Designing a minibinder against bacterial glutamate racemase

The target is bacterial glutamate racemase, the enzyme that supplies D-glutamate for the cell wall.

Target sequence: MRRKTEPLKKAEVRNVCPRPAQRPIGIFDSGLGGLTVFKELRRLLPGENLIYFGDTARVPYGTKSPEAVVAFSREIAHFLFEKKIKLLVVACNTASSLALAAVRRDSPVPVMGVIAPGVEAALKAAPRGGRILVTGTAATVKSRAYSKALAAAHSGARVIEKACPLFVPLVEEGWCAKPLAAAVAREYLAPFRKRKIDALILGCTHYPLLKKVIAGVMGPRTRIVDSARVAALGAKAELAARGLLNPARRGRSEFIVSDAPEKFSSLAGRLLGIKTGKVAVKRF

The site is largely helical. Target residues Pro165, Leu166, Val168, Pro169, Leu170, Trp175, Leu180, Ala183, Val184 and Tyr188 form a mostly nonpolar surface. Glu172, Glu173, Glu187 and Lys263 add charge, and Val59, Pro60 and Thr63 contribute from a separate stretch of chain.

The starting binder has 66 residues and meets the site mainly through its second and third helices.

Starting sequence: MTVEEFYEILKKVLSGKGKSEVEMFYDYLEFNGIDDLDTFIKELEILSKFMGPKDYKKFQKVIKKV

The two are predicted to dock like this:
């Protein structure tokens, strides 16, 4: 025994590891957009400790090779595992489509992406044999990750994927409320209005900020599947099933980026109303 | 031709809404290190519908030369 005669209560308290339910949820995104998932998680689970990592030095993932996205995702996941997280949420749609299997193989804890929760919600909203439209980045659409996941569910659903390259820049410029955003959304999506789309998946973490605009184009018969909200609901269900929900009334949040922490903090506040406090930097 | 080279051509001829719209998308591509001229042109054709008639015509002339 290396310790002797110290007040056992003080020393024992300082050395106690967090209980599994008190361990944080790790959230990984390529940049800023994953804060939509963070916001929904905080709303649904106010007592959870959250660690957000945004790979702002290497965003966008949508233009990177699959091999690079996998390598980046594994680096960030290993960093978060060192923080003793209890669940990893891969909020980035590109990383979820390309890297999820590799990250799971490395992981000592459950890993979830955003594609499976989105698919599950869309299948609940669409009748058997219904039509599902997936909006996403070019890389996500090219991966066919949503089409493959929907086919594997054996639902008979008809899947259409639409790349919407102007949506992320419109969101990041803060132009979601401008007439141009609605006009661009019409150009991308109005061709689908008459095709009886039962559910539309917001297949990018930024797209929830355009939800009103997109819903306006698609009309009331199309259920909009909010990718951030359904990912957060999936995380809650996963933790509940494992008995890992944190009973605290209020959890802490930690924000880490690979570059430009002041820009990240400013945009988080301006676009999402999130007060980050100090943003740490981790470079790879 | 690079995205930057094409942008510089457009910057010289566009003046109103077209200049602002092109700049918004160019700034996004430049900040993120994206040099994909085909994507730049394709999405600019969508934006061109909202540039106003003068900038639309100038944009169309530049596109024909590429």
């Amino acid at each position: 025994m290396r310790r002797k005669t110290e007040p056992l209560k003080k020393a024992e308290v300082r050395n106690v590891c967090p209980r599994p339910a008190q361990r944080p949820i790790g959230i990984f995104d390529s940049g800023l957009g994953g804060l939509t998932v963070f916001k929904e998680l905080r709303r649904l689970l106010p007592g959870e400790n959250l660690i957000y990592f945004g790979d702002t030095a290497r965003v966008p993932y949508g233009t990177k090779s699959p091999e690079a996205v996998v390598a980046f995702s594994r680096e960030i996941a290993h960093f978060l595992f060192e923080k003793k997280i209890k669940l990893l949420v891969v909020a980035c749609n590109t990383a979820s489509s390309l890297a999820l299997a590799a990250v799971r193989r490395d992981s000592p804890v459950p890993v979830m992406g955003v594609i499976a929760p989105g698919v599950e919600a869309a299948l609940k909203a669409a009748p058997r044999g219904g039509r599902i439209l997936v909006t996403g980045t070019a890389a996500t659409v090219k991966s066919r990750a949503y089409s493959k996941a929907l086919a594997a569910a054996h639902s008979g659903a008809r899947v259409i994927e639409k790349a919407c390259p102007l949506f992320v820049p419109l969101v990041e410029e803060g132009w979601c409320a401008k007439p141009l955003a609605a006009a661009v959304a019409r150009e991308y999506l109005a061709p689908f209005r008459k095709r009886k789309i039962d559910a539309l998946i917001l297949g990018c973490t930024h797209y929830p900020l355009l939800k009103k605009v997109i819903a306006g184009v698609m009309g009331p018969r199309t259920r909009i599947v909010d990718s951030a909200r359904v990912a957060a609901l999936g995380a809650k269900a996963e933790l509940a099933a494992r008995g890992l929900l944190n009973p605290a009334r209020r959890g802490r949040s930690e924000f880490i980026v690979s570059d430009a922490p002041e820009k990240f903090s400013s945009l988080a506040g301006r676009l999402l109303g999130i007060k980050t406090g100090k943003v740490a930097v981790k470079r790879f | 031709m690079t995205v930057e080279e094409f942008y510089e051509i457009l910057k010289k001829v566009l003046s109103g809404k077209g200049k602002s719209e092109v700049e918004m998308f160019y700034d996004y591509l430049e900040f993120n290190g994206i040099d994909d001229l085909d994507t730049f042109i394709k999405e600019l054709e969508i934006l061109s519908k909202f540039m106003g008639p003068k900038d639309y015509k100038k944009f169309q002339k530049v596109i024909k030369k590429v």

All structures and outcomes here are computed predictions, and none is an experimental measurement. Each mutant is made from the best design so far and compared with it.

1. S20K + E23K scores above the starting design and is carried forward. Both positions lie in binder helix 2. Residue 20 only grazes target Trp175, as serine or lysine, and residue 23 has no stable contact either way. The added positive charge may suit the site's glutamates, but the contacts do not explain the gain or separate the two changes.

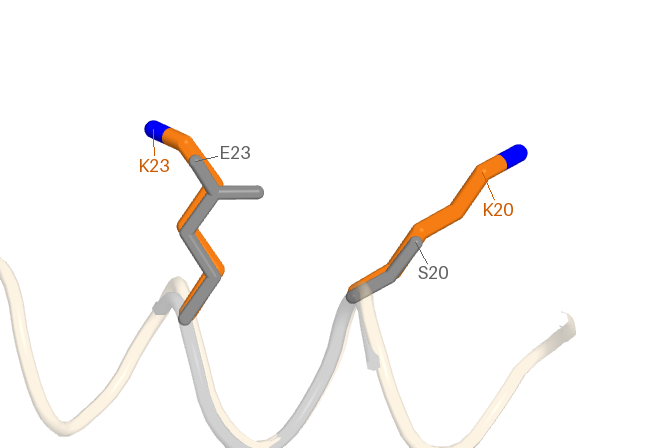
S20K + E23K, with old side chains in gray and new ones in orange; target residues, blue in the close-ups, are too distant to appear here. These views use one predicted model apiece and draw its polar contacts as dashes; only those that persist from model to model count as bonds in the text.

2. K49E ranks far lower and is dropped. In helix 3, binder Lys49 lies against target Glu187 and forms a salt bridge with it. Glu49 loses that contact, probably because like charges now face each other. The interface also shifts: binder Met24 leaves target Leu170 and binder Ile46 leaves target Tyr188, while binder Phe31 and Phe50 pick up target Val59 and Pro179, respectively.

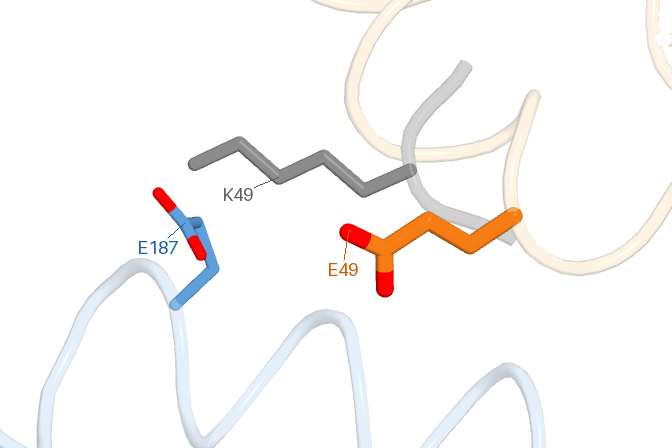
K49E beside target Glu187.

3. For F31M + E43K, the predicted effect is strongly negative, and neither change is kept. Binder Phe31, in helix 2, rests on target Lys263. Binder Glu43, in helix 3, sits against target Pro165 and Leu166 and hydrogen-bonds to Tyr188. The mutant has no reliable bound arrangement. Lysine cannot accept that hydrogen bond, which is a plausible cause, although Met31 may also contribute.

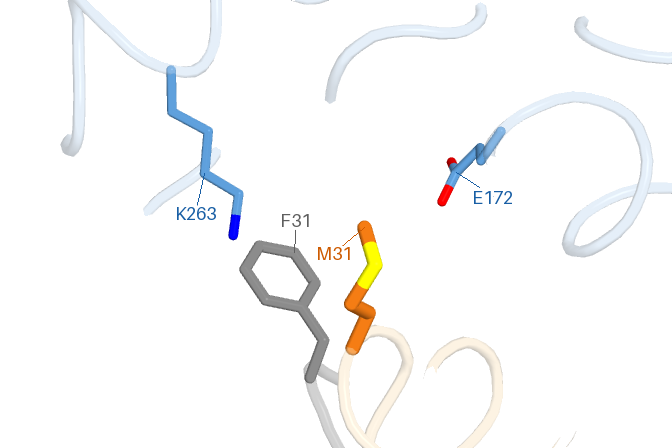
F31M laid onto the earlier design's pose, with target Glu172 and Lys263.

4. F31Q ranks higher and becomes the best design so far. Where the phenylalanine ring lay against target Lys263, glutamine only brushes it, so the gain comes with less contact. A neutral polar side chain may be more comfortable than an aromatic ring beside target Lys263 and Glu172.

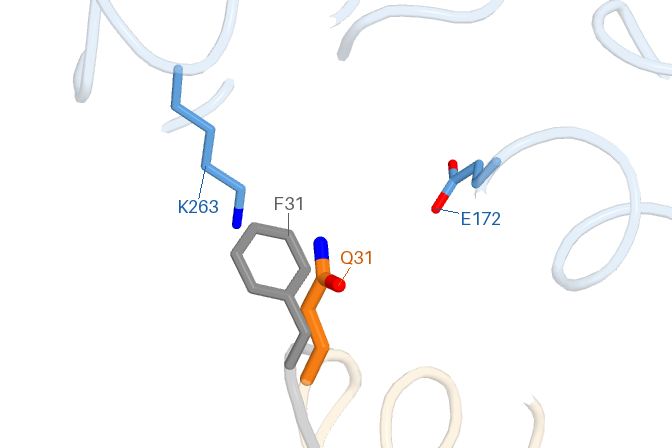
F31Q with target Glu172 and Lys263.

5. K20V + M24I + Q31E scores far below the best design so far and is set aside. Binder Lys20 and Gln31 make only glancing contacts, but Met24, also in helix 2, nestles among target Pro169, Leu170, Glu173 and Trp175. With all three changed, the binder cannot be placed with confidence. Shorter, branched isoleucine may fail to follow methionine's flexible reach, though the other changes could share the blame.

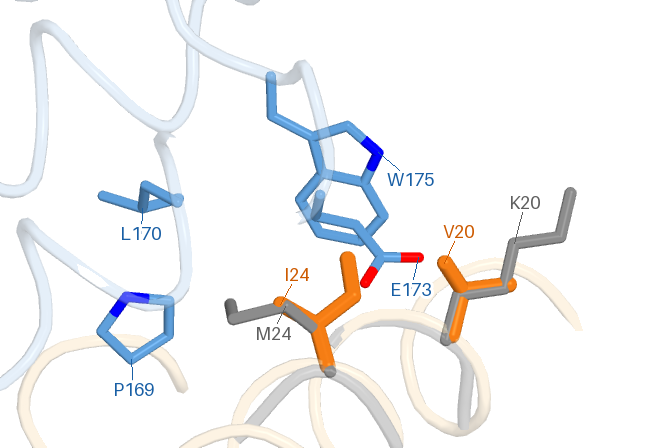
M24I + K20V laid onto the earlier design's pose, with target Pro169, Leu170, Glu173 and Trp175.

6. K20R + Q31M + E43K has a large negative predicted effect and is discarded. Binder residues 20 and 31 previously skim target Trp175 and Lys263, while Glu43 holds the hydrogen bond to target Tyr188. No dependable pose remains. Arginine preserves the charge at 20, so suspicion falls on the substitutions shared with mutant 3, Met31 and Lys43, neither of which is tested alone.

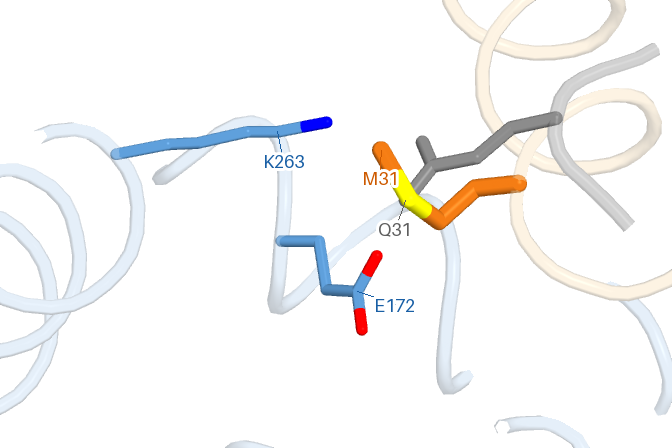
Q31M laid onto the earlier design's pose, with target Glu172 and Lys263.

7. E21S + F50S + Q60D ranks higher, and all three changes are carried forward. Binder Glu21 in helix 2 leans on target Leu180, and binder Phe50 in helix 3 covers target Leu180 and Ala183. The serines touch these residues only lightly, with Ser21 also grazing target Trp175. Binder position 60, in helix 4, stays clear of the target. Meanwhile, binder Ile46 gains contact with target Val184. Smaller side chains may let helix 3 settle more snugly, but no single change can be credited.

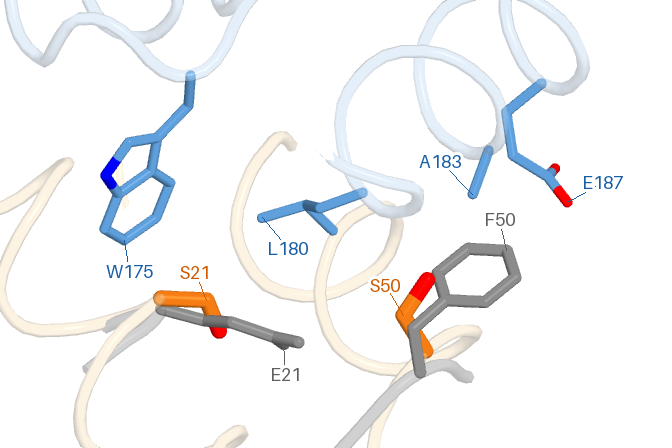
F50S + E21S with target Trp175, Leu180, Ala183 and Glu187.

8. F25A + N32Q + G33E ranks much lower and is not retained. In helix 2, binder Phe25 lies across target Leu166 and Pro169, and binder Asn32 meets target Pro60. Gly33, in the following loop, has no lasting target contact. The mutant yields no convincing complex. Alanine probably leaves a gap over the nonpolar surface, and replacing glycine could strain the loop, but these effects cannot be separated.

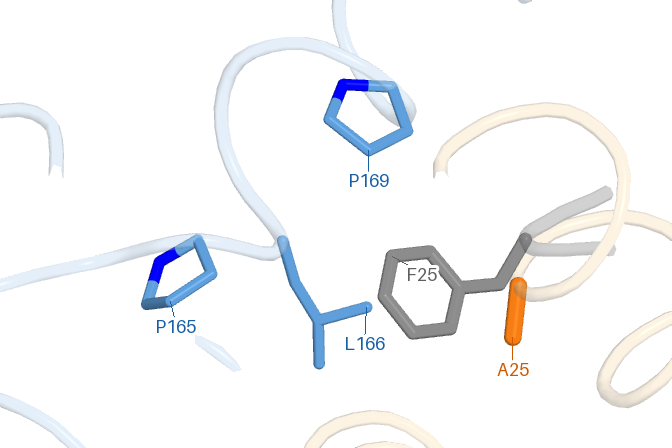
F25A laid onto the earlier design's pose, with target Pro165, Leu166 and Pro169.

9. With N32Q + S48A + K57R, the predicted effect is strongly negative, so the best design so far stands. Binder Gln32 meets target Pro60 as asparagine did. Binder positions 48 in helix 3 and 57 in helix 4 make no stable target contact before or after, and binder Ser50 gains firmer contact with target Ala183. Nothing in these contacts accounts for so large a fall.

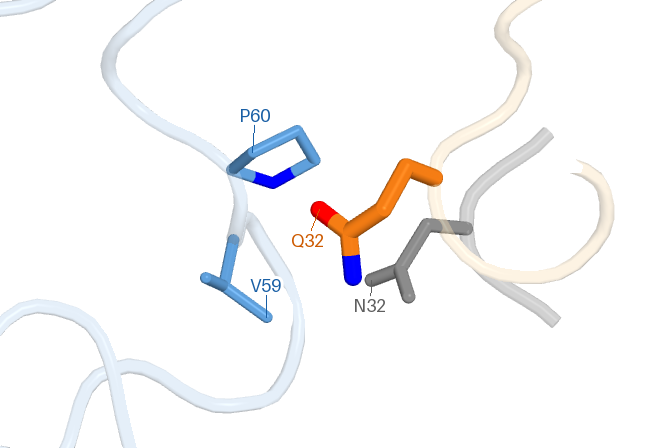
N32Q with target Val59 and Pro60.

10. L37V + Y56R scores about level with the best design so far and is not adopted. These binder positions, in helices 3 and 4, have no persistent target contact with either the old or new side chains. That fits the neutral result.

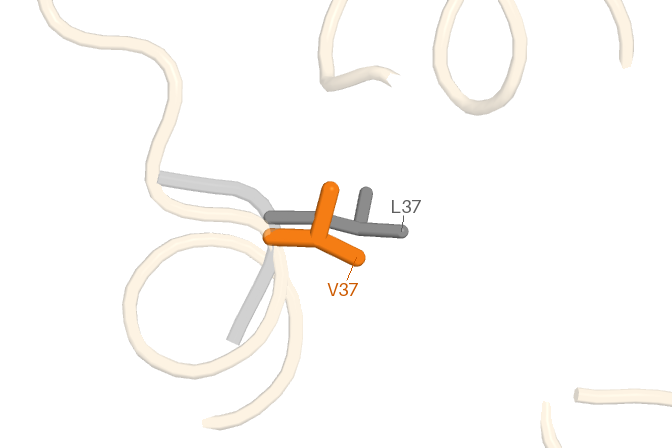
L37V, with no target residue near enough to be drawn.

11. K12S + F25A + N32Q scores far below the best design so far and is dropped. Binder Lys12, in helix 1, is off the interface, whereas Phe25 covers target Leu166 and Pro169 and binder Asn32 touches target Pro60. As in mutant 8, no trustworthy pose emerges. Mutant 9 keeps its pose with Gln32, which points toward loss of the Phe25 ring, although F25A is never isolated.

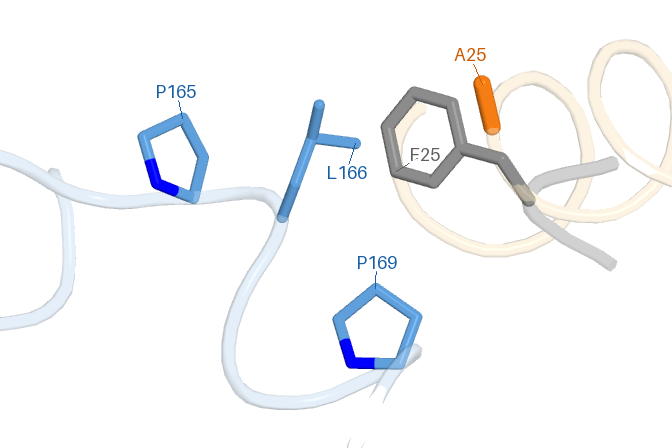
F25A with target Pro165, Leu166 and Pro169.

12. N32Q alone ranks lower and is not kept. Both side chains contact target Pro60, so the contacts offer no clear explanation. Glutamine carries the same amide one carbon farther out, which may fit less well at the end of helix 2. This change could explain part of the larger drops in mutants 8, 9 and 11.

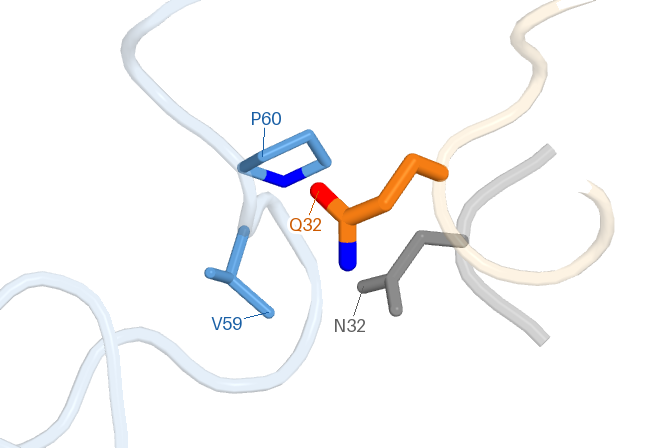
N32Q beside target Val59 and Pro60.

13. For Y28P + I46Y, the predicted effect is large and negative, and both changes are discarded. Binder Tyr28 rests on target Val168 and Pro169, while binder Ile46 fits among target Leu166, Val184, Glu187 and Tyr188. The mutant's placement is unresolved. Proline removes the ring and tends to break helices, and tyrosine may be too bulky at 46. Either could be enough.

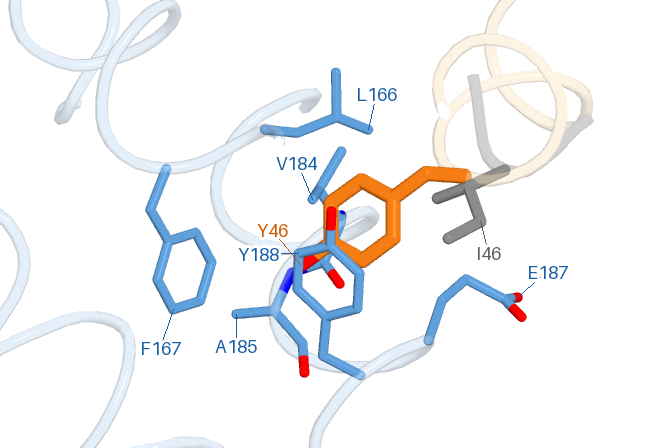
I46Y laid onto the earlier design's pose, with target Leu166, Val184, Glu187 and Tyr188 among the residues drawn.

14. K20T + Y28I + Q31T ranks far lower and is set aside. The changes replace binder Tyr28, which covers target Val168 and Pro169, and the side chains that brush target Trp175 and Lys263. No credible bound model results. Losing the aromatic ring is a possible cause shared with mutant 13, but three beta-branched residues may also destabilize helix 2.

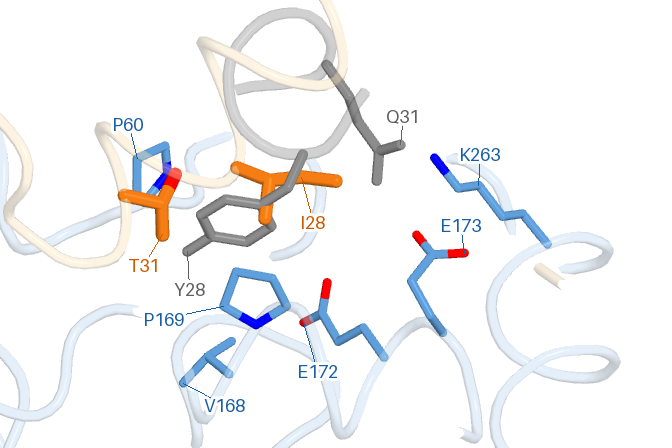
Y28I + Q31T with target Pro60, Val168, Pro169, Glu172, Glu173 and Lys263.

The best design overall is mutant 7, which carries S20K + E21S + E23K + F31Q + F50S + Q60D. It ranks far higher than the start, and its interface is predicted with confidence.

Final sequence: MTVEEFYEILKKVLSGKGKKSVKMFYDYLEQNGIDDLDTFIKELEILSKSMGPKDYKKFDKVIKKV

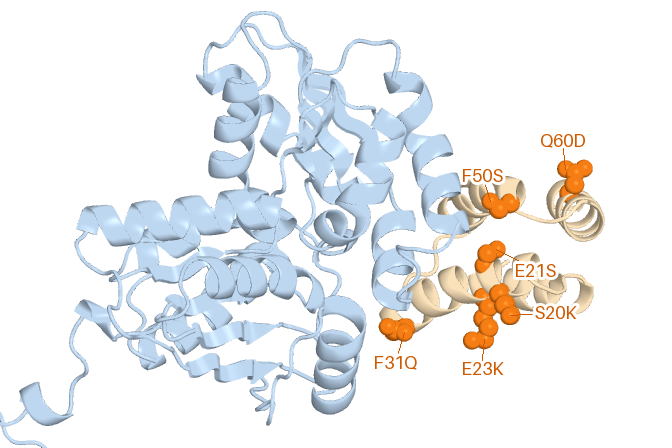
The final complex, with the target in pale blue, the binder in pale orange and side chains that differ from the start as orange spheres.

The predictions favor keeping a nonpolar core on binder helices 2 and 3. Flexible Met24 and aromatic Phe25 and Tyr28 surround target Pro169, while aliphatic Ile46 and Leu47 meet target Leu166 and its neighbors. Binder Glu43 supplies a hydrogen bond acceptor for target Tyr188, and binder Ile34 touches target Thr63. Support for these residues comes from their contacts and, apart from the untested Ile34 and Leu47, from combined changes.

Single changes give firmer guidance: the predictions prefer lysine to glutamate at binder position 49, facing target Glu187, asparagine to glutamine at 32, and glutamine to phenylalanine at 31. Lysines at 20 and 23 help as a pair, as do serines at 21 and 50 together with Asp60. The predictions argue against negative charge at 49 and a longer amide at 32 and, more tentatively, against lysine at 43, extra bulk at 46, branching at 24 and removing the rings at 25 and 28.